# Nanobody replacements against bacterial thioredoxin-2

Target, thioredoxin-2: MMKENNSCAQVNSEQELVSALKENNKVIALFYASWCPFCSRFLPVFKKQAESREGRFLLVRDDEESIGGKYSVQVFPTVLFFENVVVAKRLDGKAGSGIQEKQLVEFINSCSLI

Starting nanobody, numbered sequentially along the chain: QVQLVESGGGLVQPGGSLRLSCAASGFLLSDFYLYWVRQAPGKGPEWLSHMSRDGSRTKYTDSVKGRFTISRDNAKNTLYLQMNSLKPDDTAVYYCVAFIGDDGGTEYWGQGTQVTVSS

Structure prediction before any mutation:
Amino acid sequence: MMKENNSCAQVNSEQELVSALKENNKVIALFYASWCPFCSRFLPVFKKQAESREGRFLLVRDDEESIGGKYSVQVFPTVLFFENVVVAKRLDGKAGSGIQEKQLVEFINSCSLI
Amino acid sequence: QVQLVESGGGLVQPGGSLRLSCAASGFLLSDFYLYWVRQAPGKGPEWLSHMSRDGSRTKYTDSVKGRFTISRDNAKNTLYLQMNSLKPDDTAVYYCVAFIGDDGGTEYWGQGTQVTVSS
Repeated sequence: MMKENNSCAQVNSEQELVSALKENNKVIALFYASWCPFCSRFLPVFKKQAESREGRFLLVRDDEESIGGKYSVQVFPTVLFFENVVVAKRLDGKAGSGIQEKQLVEFINSCSLI
Repeated sequence: QVQLVESGGGLVQPGGSLRLSCAASGFLLSDFYLYWVRQAPGKGPEWLSHMSRDGSRTKYTDSVKGRFTISRDNAKNTLYLQMNSLKPDDTAVYYCVAFIGDDGGTEYWGQGTQVTVSS
């Protein structure tokens, strides 16, 4: 069941993820878990970048770690850029520090979202 | 008031064992994701191990996997870290952390207990 948070859509299963990726040819997806403190600190940062970019940013809630494995996600938070349902670029978080805002902004700028 | 209190630290020789305790008051540990974190002098915090709210999932960082065991006693509302085969590199202040929430979340930290591994 897809959950919506203000400016960013959320998926909670691989089926929902694949469906969302088929709707937009370029998607930046955050893989996160509710049990991860670094994810909780990063969520507002990610959502800020998603503002005014409807359909380009997606939250993937992976509390059971059952979704991210197919995309080699081993650390939360991790941000993946999908192009035509295939991972084109990735920004892996670091255990113990997560992802910083500057890293996210630079990553987004490196993606051809047009 | 919410409080976490660590105990069980001390001086131990390499190869020795210690069991750390973290007693919670003002809330139930079973409502939170639980962590052990250590901070050695001059280094950033290292998040060593965590346990899910129902206790069914535990995880460890590679530096302690196989040597440290996280466990919980719900009746005593206490979290434990069994530390075996201790090395000088394990010298640090050890903290327990209770976490829950999405955006921003709630984190409770103890004051820490010193573990020193030295001959």

The structures and binding changes described here were predicted by computation, not observed in experiments.

## p.His50Leu and p.Asp102Ala

The nanobody's His50, in CDR2, lay against target Trp35. Its Asp102, in CDR3, formed a salt bridge with target Arg61 and a backbone hydrogen bond to target Ser40. Together, the replacements were predicted to improve binding greatly, and this variant became the parent sequence.

Leu50 kept the tryptophan contact. Ala102 nestled among target Tyr32, Ser34, Cys39 and Ser40, bonding backbone to backbone with Ser34, which also gained a hydrogen bond from binder Tyr33. The snug fit of an uncharged side chain may have outweighed several lost polar contacts, though Leu50 may have contributed too.

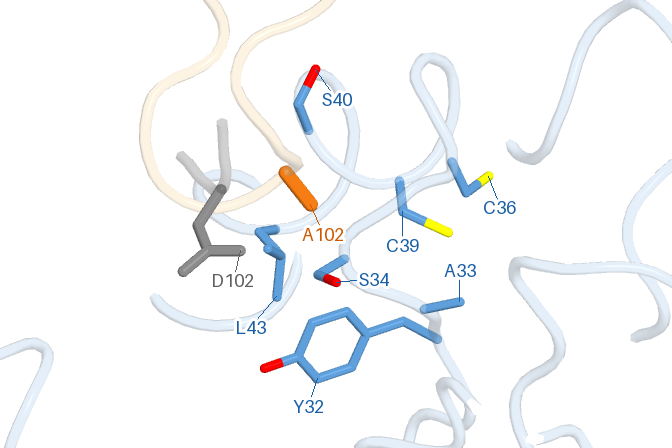
The p.Asp102Ala site near target Tyr32, Ser34, Cys39 and Ser40, with the old side chain gray, the new one orange and target residues blue. In every panel, a dashed line is a polar contact in that particular model; the text follows the consensus of the predictions, so the two can differ.

## p.Tyr33Thr and p.Phe99Leu

Binder Tyr33, in CDR1, touched target Ser34 and Trp35, while Phe99, in CDR3, covered target Trp35, Cys36, Pro37 and Ser40. Predicted affinity was severely compromised, and no reliable complex emerged. Removing both rings probably left too little surface against the tryptophan.

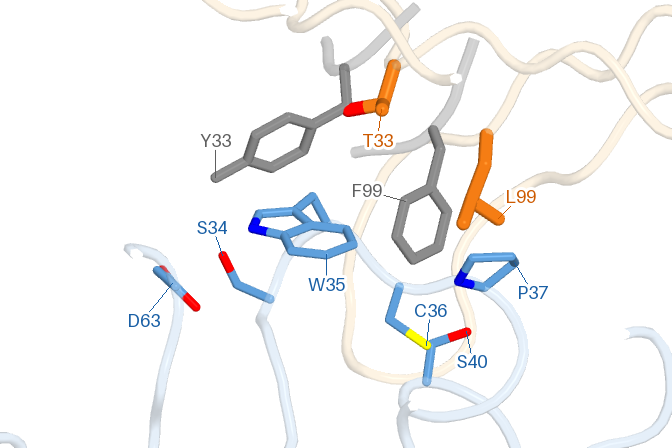
The p.Tyr33Thr and p.Phe99Leu sites beside target Ser34, Trp35 and Pro37.

## p.Phe99Trp and p.Gly105Pro

Binder Phe99 covered the same patch, and Gly105, in CDR3, grazed target Ser40. With these replacements, the model predicted much looser binding and could not place the nanobody confidently. The larger ring may have crowded the patch, or proline may have distorted the loop.

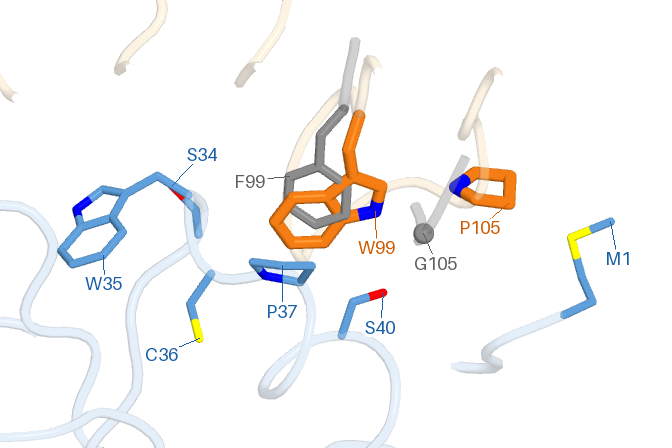
The p.Phe99Trp and p.Gly105Pro sites with target Trp35, Pro37 and Ser40.

## p.Tyr33Met and p.Gly101Pro

Binder Tyr33 contacted target Ser34 and Trp35, while Gly101, in CDR3, brushed target Ser34 and Ser40. The pair seemed to hurt predicted binding badly, leaving the orientation uncertain. Methionine lacks tyrosine's flat face and hydroxyl, and proline restricts the backbone; either could have been responsible.

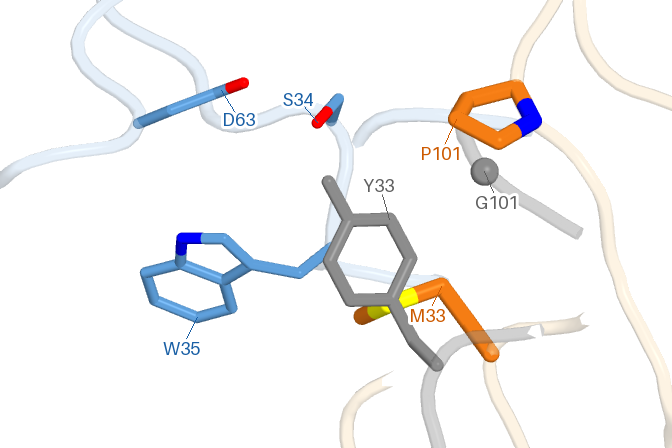
The p.Tyr33Met and p.Gly101Pro sites near target Ser34 and Trp35.

## p.Tyr33Glu and p.Arg57Pro

Binder Tyr33 rested on target Ser34 and Trp35, and Arg57, in CDR2, on target Glu64. This variant was modelled as a far worse binder, without a dependable arrangement. Adding an acid and removing a base probably suited the target's acidic Asp63–Glu65 stretch poorly.

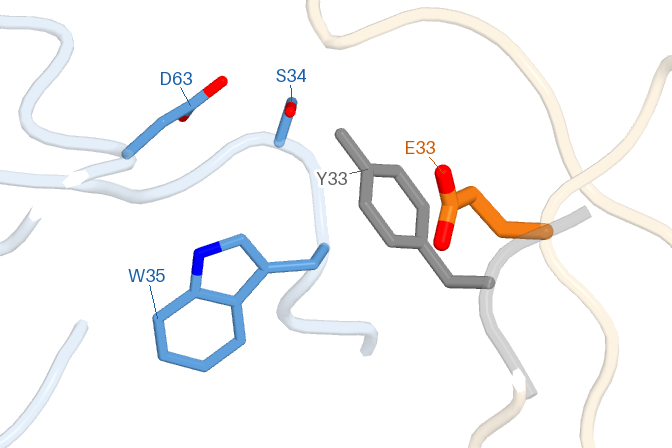
The p.Tyr33Glu site with target Ser34, Trp35 and Asp63.

## p.Phe99Tyr and p.Gly101Arg

Binder Phe99 spanned target Trp35 to Pro37 and Ser40, while Gly101 only skimmed the surface. These replacements were predicted to impair binding severely, and no convincing complex formed. Arginine may have been too bulky, or repelled by target Arg61, although the added hydroxyl could also have mattered.

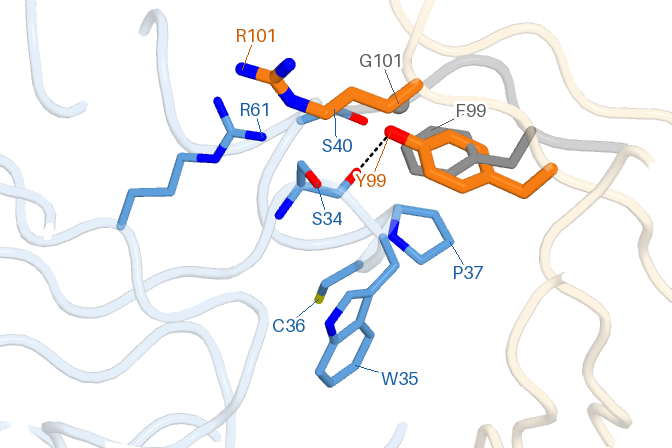
The p.Phe99Tyr and p.Gly101Arg sites near target Trp35, Ser40 and Arg61.

## p.Ala102Gly and p.Asp103Glu

Binder Ala102 sat among target Tyr32, Ser34, Cys39 and Ser40, while its neighbor Asp103 hardly reached target Tyr32, Leu43 and Arg61. Predicted affinity was essentially unaltered, and the parent sequence was retained.

Gly102 gave up the packing but kept the backbone bond to target Ser34 and added one to Ser40. Glu103 reached target Leu43 and Pro44 and formed a salt bridge with Lys47. Gains and losses plausibly cancelled.

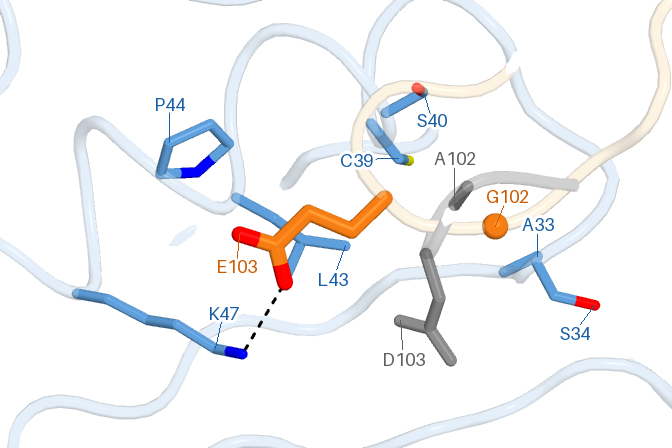
The p.Ala102Gly and p.Asp103Glu sites with target Ser34, Ser40, Leu43 and Lys47.

## p.Tyr33Phe and p.Phe99Tyr

Binder Tyr33 hydrogen-bonded to target Ser34, and both it and Phe99 leaned on target Trp35. Introducing this pair gave looser predicted binding.

Both rings kept their packing. Phe33 lost the hydrogen bond, while Tyr99 gained bonds to target Ser40 and the Cys36 backbone. These perhaps failed to repay the cost of burying a hydroxyl, but the contacts did not settle the cause.

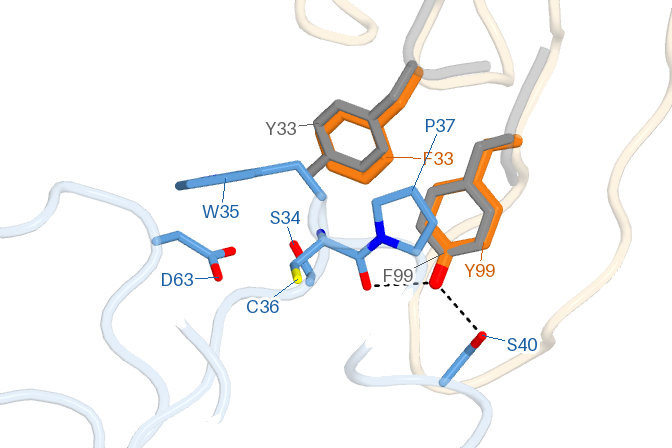
The p.Tyr33Phe and p.Phe99Tyr sites around target Ser34, Trp35, Cys36 and Ser40.

## p.Lys59Tyr and p.Gly105Ser

Binder Lys59, in CDR2, formed a salt bridge with target Glu65, and Gly105 lightly touched target Ser40. The replacements appeared very damaging to predicted binding, and the nanobody found no trustworthy position. Losing the charge pair was a plausible cause, though serine could also have disturbed CDR3.

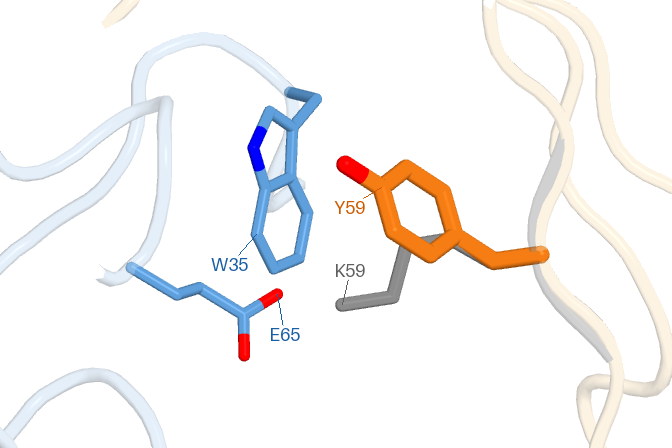
The p.Lys59Tyr site near target Trp35 and Glu65, with the variant laid onto the earlier design's pose.

## p.Ala102Asp and p.Asp103Glu

Binder Ala102 fitted against target Tyr32, Ser34, Cys39 and Ser40, while Asp103 made only marginal contact. This variant was predicted to be a worse binder.

Glu103 again paired with target Lys47, but Asp102 lost alanine's packing and its bond to target Ser34, making only a backbone bond to Ser40. The Gly102 variant differed only here and had held level, suggesting that a carboxylate fitted this tight site poorly.

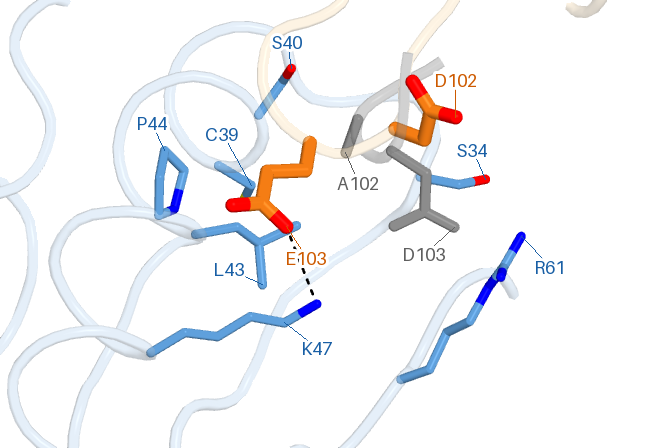
The p.Ala102Asp and p.Asp103Glu sites with target Ser34, Ser40, Lys47 and Arg61.

## p.Tyr35Trp and p.Asp103Glu

Binder Tyr35, in CDR1, touched target Pro37 and hydrogen-bonded to the backbone of target Trp35. Binder Asp103 sat at the fringe of target Tyr32, Leu43 and Arg61. The pair was predicted to improve binding, and this variant became the parent sequence.

The nanobody's new tryptophan preserved both contacts and also packed against the target's Trp35. Glu103 now hydrogen-bonded to target Tyr32 and Ser34 and formed a salt bridge with Arg61, while binder Tyr33 lost its hydrogen bond. A broader ring and a longer acid may both have helped.

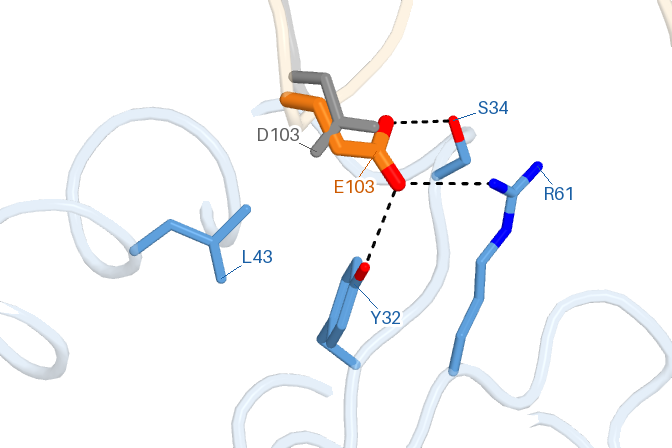
The p.Asp103Glu site among target Tyr32, Ser34 and Arg61.

## p.Tyr33Phe and p.Lys59Tyr

Binder Tyr33 packed against target Ser34 and Trp35, while Lys59 touched that tryptophan and paired with target Glu65. Computed affinity fell sharply.

Phe33 packed as before, but Tyr59 made no lasting contact, and binder Glu103 lost its bond to target Ser34. Both Tyr59 variants had now fared badly, hinting that the lysine's charge mattered, though it was never replaced alone.

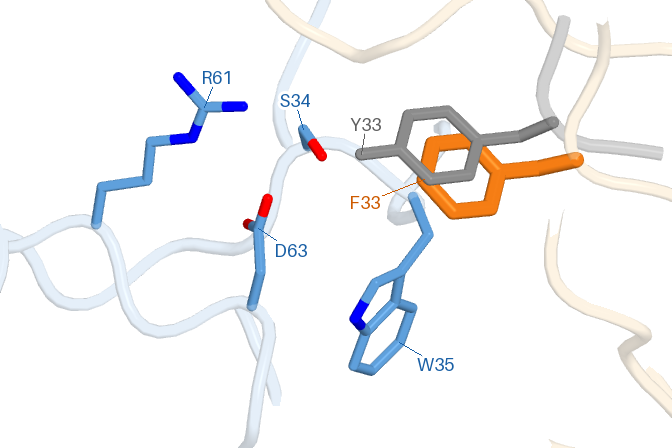
The p.Tyr33Phe site beside target Ser34 and Trp35.

## p.Gly101Ser and p.Ala102Ile

Binder Gly101 grazed target Ser34, and Ala102 occupied the niche beside target Tyr32 and Cys39. With both enlarged, the model predicted far looser binding and gave no credible complex. Branched isoleucine probably overfilled the niche, or the loop needed glycine's flexibility.

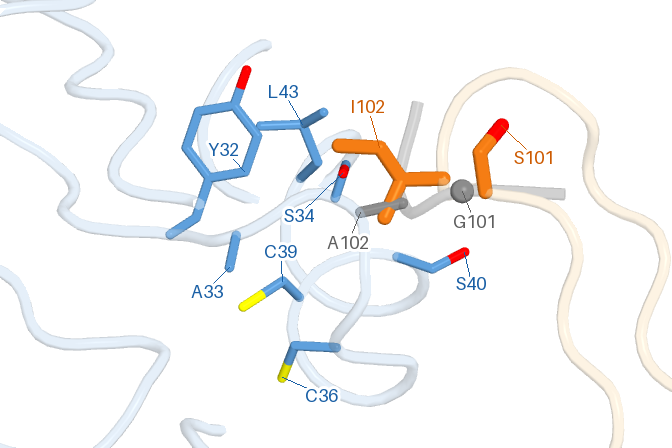
The p.Gly101Ser and p.Ala102Ile sites near target Tyr32, Ser34, Cys39 and Ser40.

## p.Tyr33Met and p.Ala102Asn

Binder Tyr33 lay on target Ser34 and Trp35, and Ala102 both packed and bonded against that serine. The pair seemed to hurt predicted binding severely, leaving the placement unresolved. Asparagine may have been too large, as aspartate apparently was, but the lost ring offered another explanation.

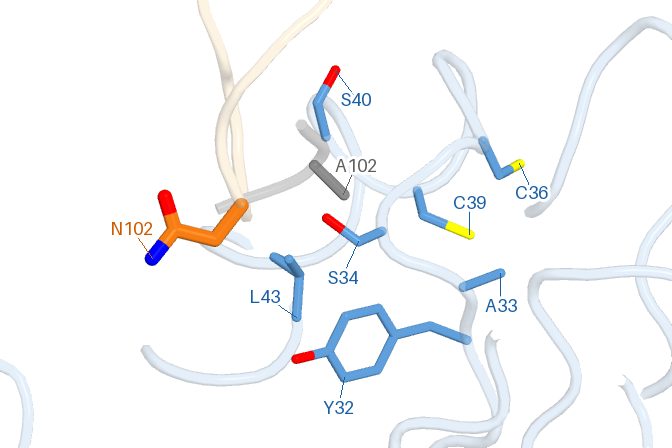
The p.Ala102Asn site near target Tyr32, Ser34 and Cys39, with the variant laid onto the earlier design's pose.

## p.Phe99Leu and p.Gly105Glu

Binder Phe99 contacted target Trp35, Cys36, Pro37 and Ser40, while Gly105 just reached the serine. The prediction was for a much poorer binder.

Leu99 held only target Pro37, and Glu105 found no stable partner. Leucine was probably too small to cover the patch.

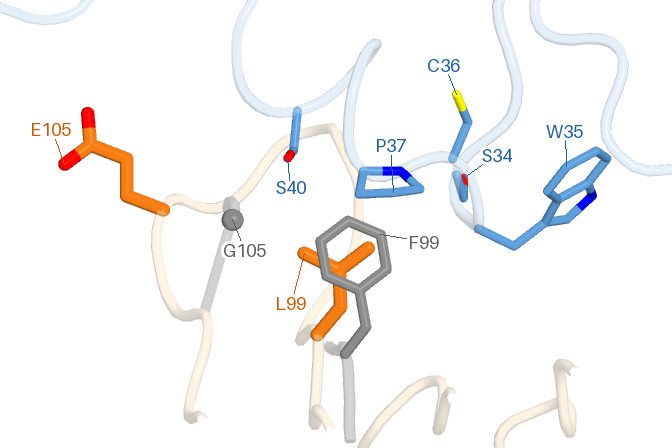
The p.Phe99Leu and p.Gly105Glu sites with target Trp35, Pro37 and Ser40.

## p.Leu50Thr and p.Glu103Val

Binder Leu50 touched target Trp35, and Glu103 linked target Tyr32, Ser34 and Arg61. These replacements were predicted to weaken binding greatly, and no reliable geometry emerged. Valine's side chain could make none of those polar bonds, and threonine offered the tryptophan less nonpolar surface; either loss may have been the cause.

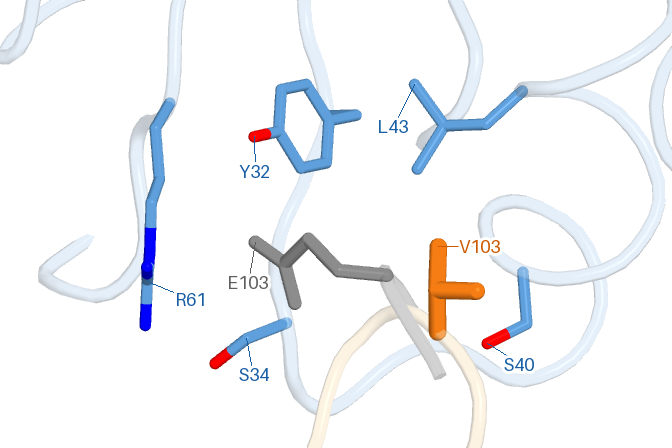
The p.Glu103Val site near target Tyr32, Ser34 and Arg61.

## p.Tyr33Leu and p.Leu50Phe

Binder Tyr33 and Leu50 both adjoined target Trp35, with the tyrosine also covering target Ser34. Predicted affinity was heavily compromised.

Both new residues still touched the tryptophan, but Leu33 lost target Ser34, as did binder Glu103. Shifting bulk from position 33 to 50 may have spoiled the fit.

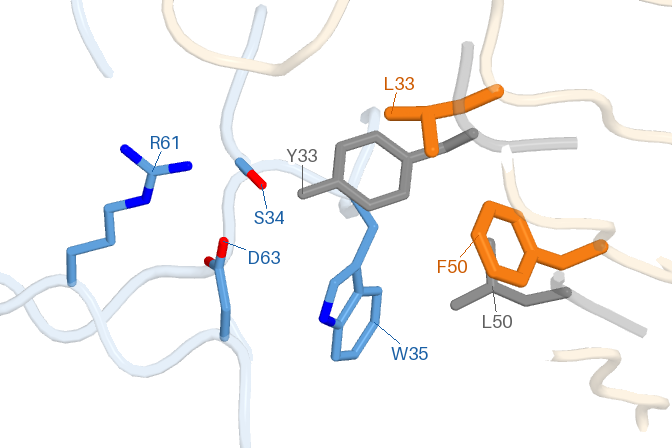
The p.Tyr33Leu and p.Leu50Phe sites around target Ser34 and Trp35.

## p.Arg57Leu and p.Glu103Asp

Binder Arg57 brushed target Asp63 and Glu64, while Glu103 bonded to target Tyr32, Ser34 and Arg61. Introducing the pair loosened modelled binding.

Leu57 only grazed target Trp35. Asp103 kept the salt bridge but lost both hydrogen bonds, although binder Tyr33 regained its bond to target Ser34. The shorter acid probably lacked reach, and losing arginine's charge may have added to the cost.

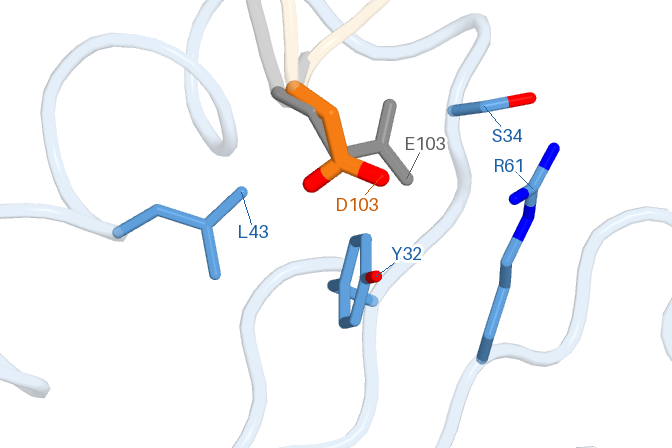
The p.Glu103Asp site with target Tyr32, Ser34 and Arg61.

## p.Ile100Thr and p.Gly104Thr

Neither Ile100 nor Gly104, both in the nanobody's CDR3, touched the target consistently. The replacements seemed to help predicted binding, and both were kept.

Neither threonine made a lasting contact, and binder Glu107 lost its salt bridge to target Arg41. The contacts did not explain the gain; a better-organized loop was one possibility.

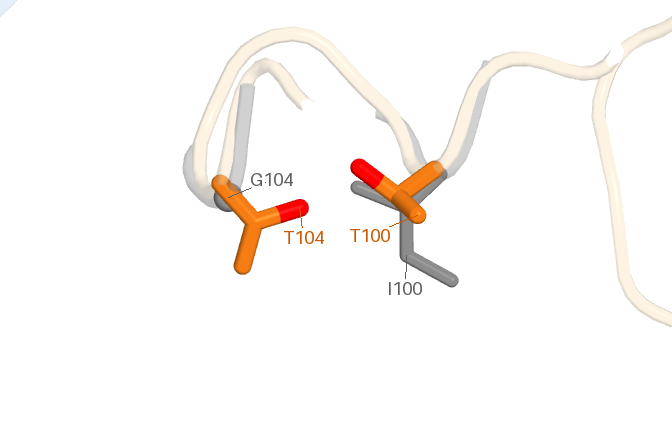
The p.Ile100Thr and p.Gly104Thr sites, with no target residue close enough to be drawn.

## The resulting design and the target's preferences

The best design carried p.Tyr35Trp, p.His50Leu, p.Ile100Thr, p.Asp102Ala, p.Asp103Glu and p.Gly104Thr. It was predicted to bind far better than the starting nanobody, with a confidently modelled interface.

Its sequence: QVQLVESGGGLVQPGGSLRLSCAASGFLLSDFYLWWVRQAPGKGPEWLSLMSRDGSRTKYTDSVKGRFTISRDNAKNTLYLQMNSLKPDDTAVYYCVAFTGAETGTEYWGQGTQVTVSS

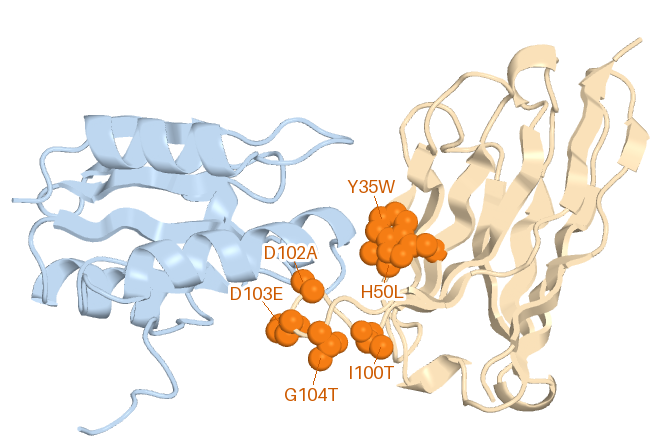
The final complex, with the target pale blue, the binder pale orange and side chains that differ from the start as orange spheres.

The predictions favored surrounding target Trp35 and Pro37 with aromatic and nonpolar side chains: binder Tyr33, Trp35, Leu50 and Phe99, supported by framework Trp47. They favored a very small residue at binder position 102, beside target Tyr32, Ser34, Cys39 and Ser40, followed by a glutamate long enough to reach target Tyr32, Ser34 and Arg61. Binder Arg57 and Lys59 supplied positive charges for target Glu64 and Glu65, and the threonines at 100 and 104 were favored together despite making no steady contact.

Because replacements came in pairs, individual blame remained uncertain. Still, the predictions argued against replacing binder Tyr33 or Phe99, enlarging Ala102, removing the CDR2 positive charges, or giving up the glycines at 101 and 105.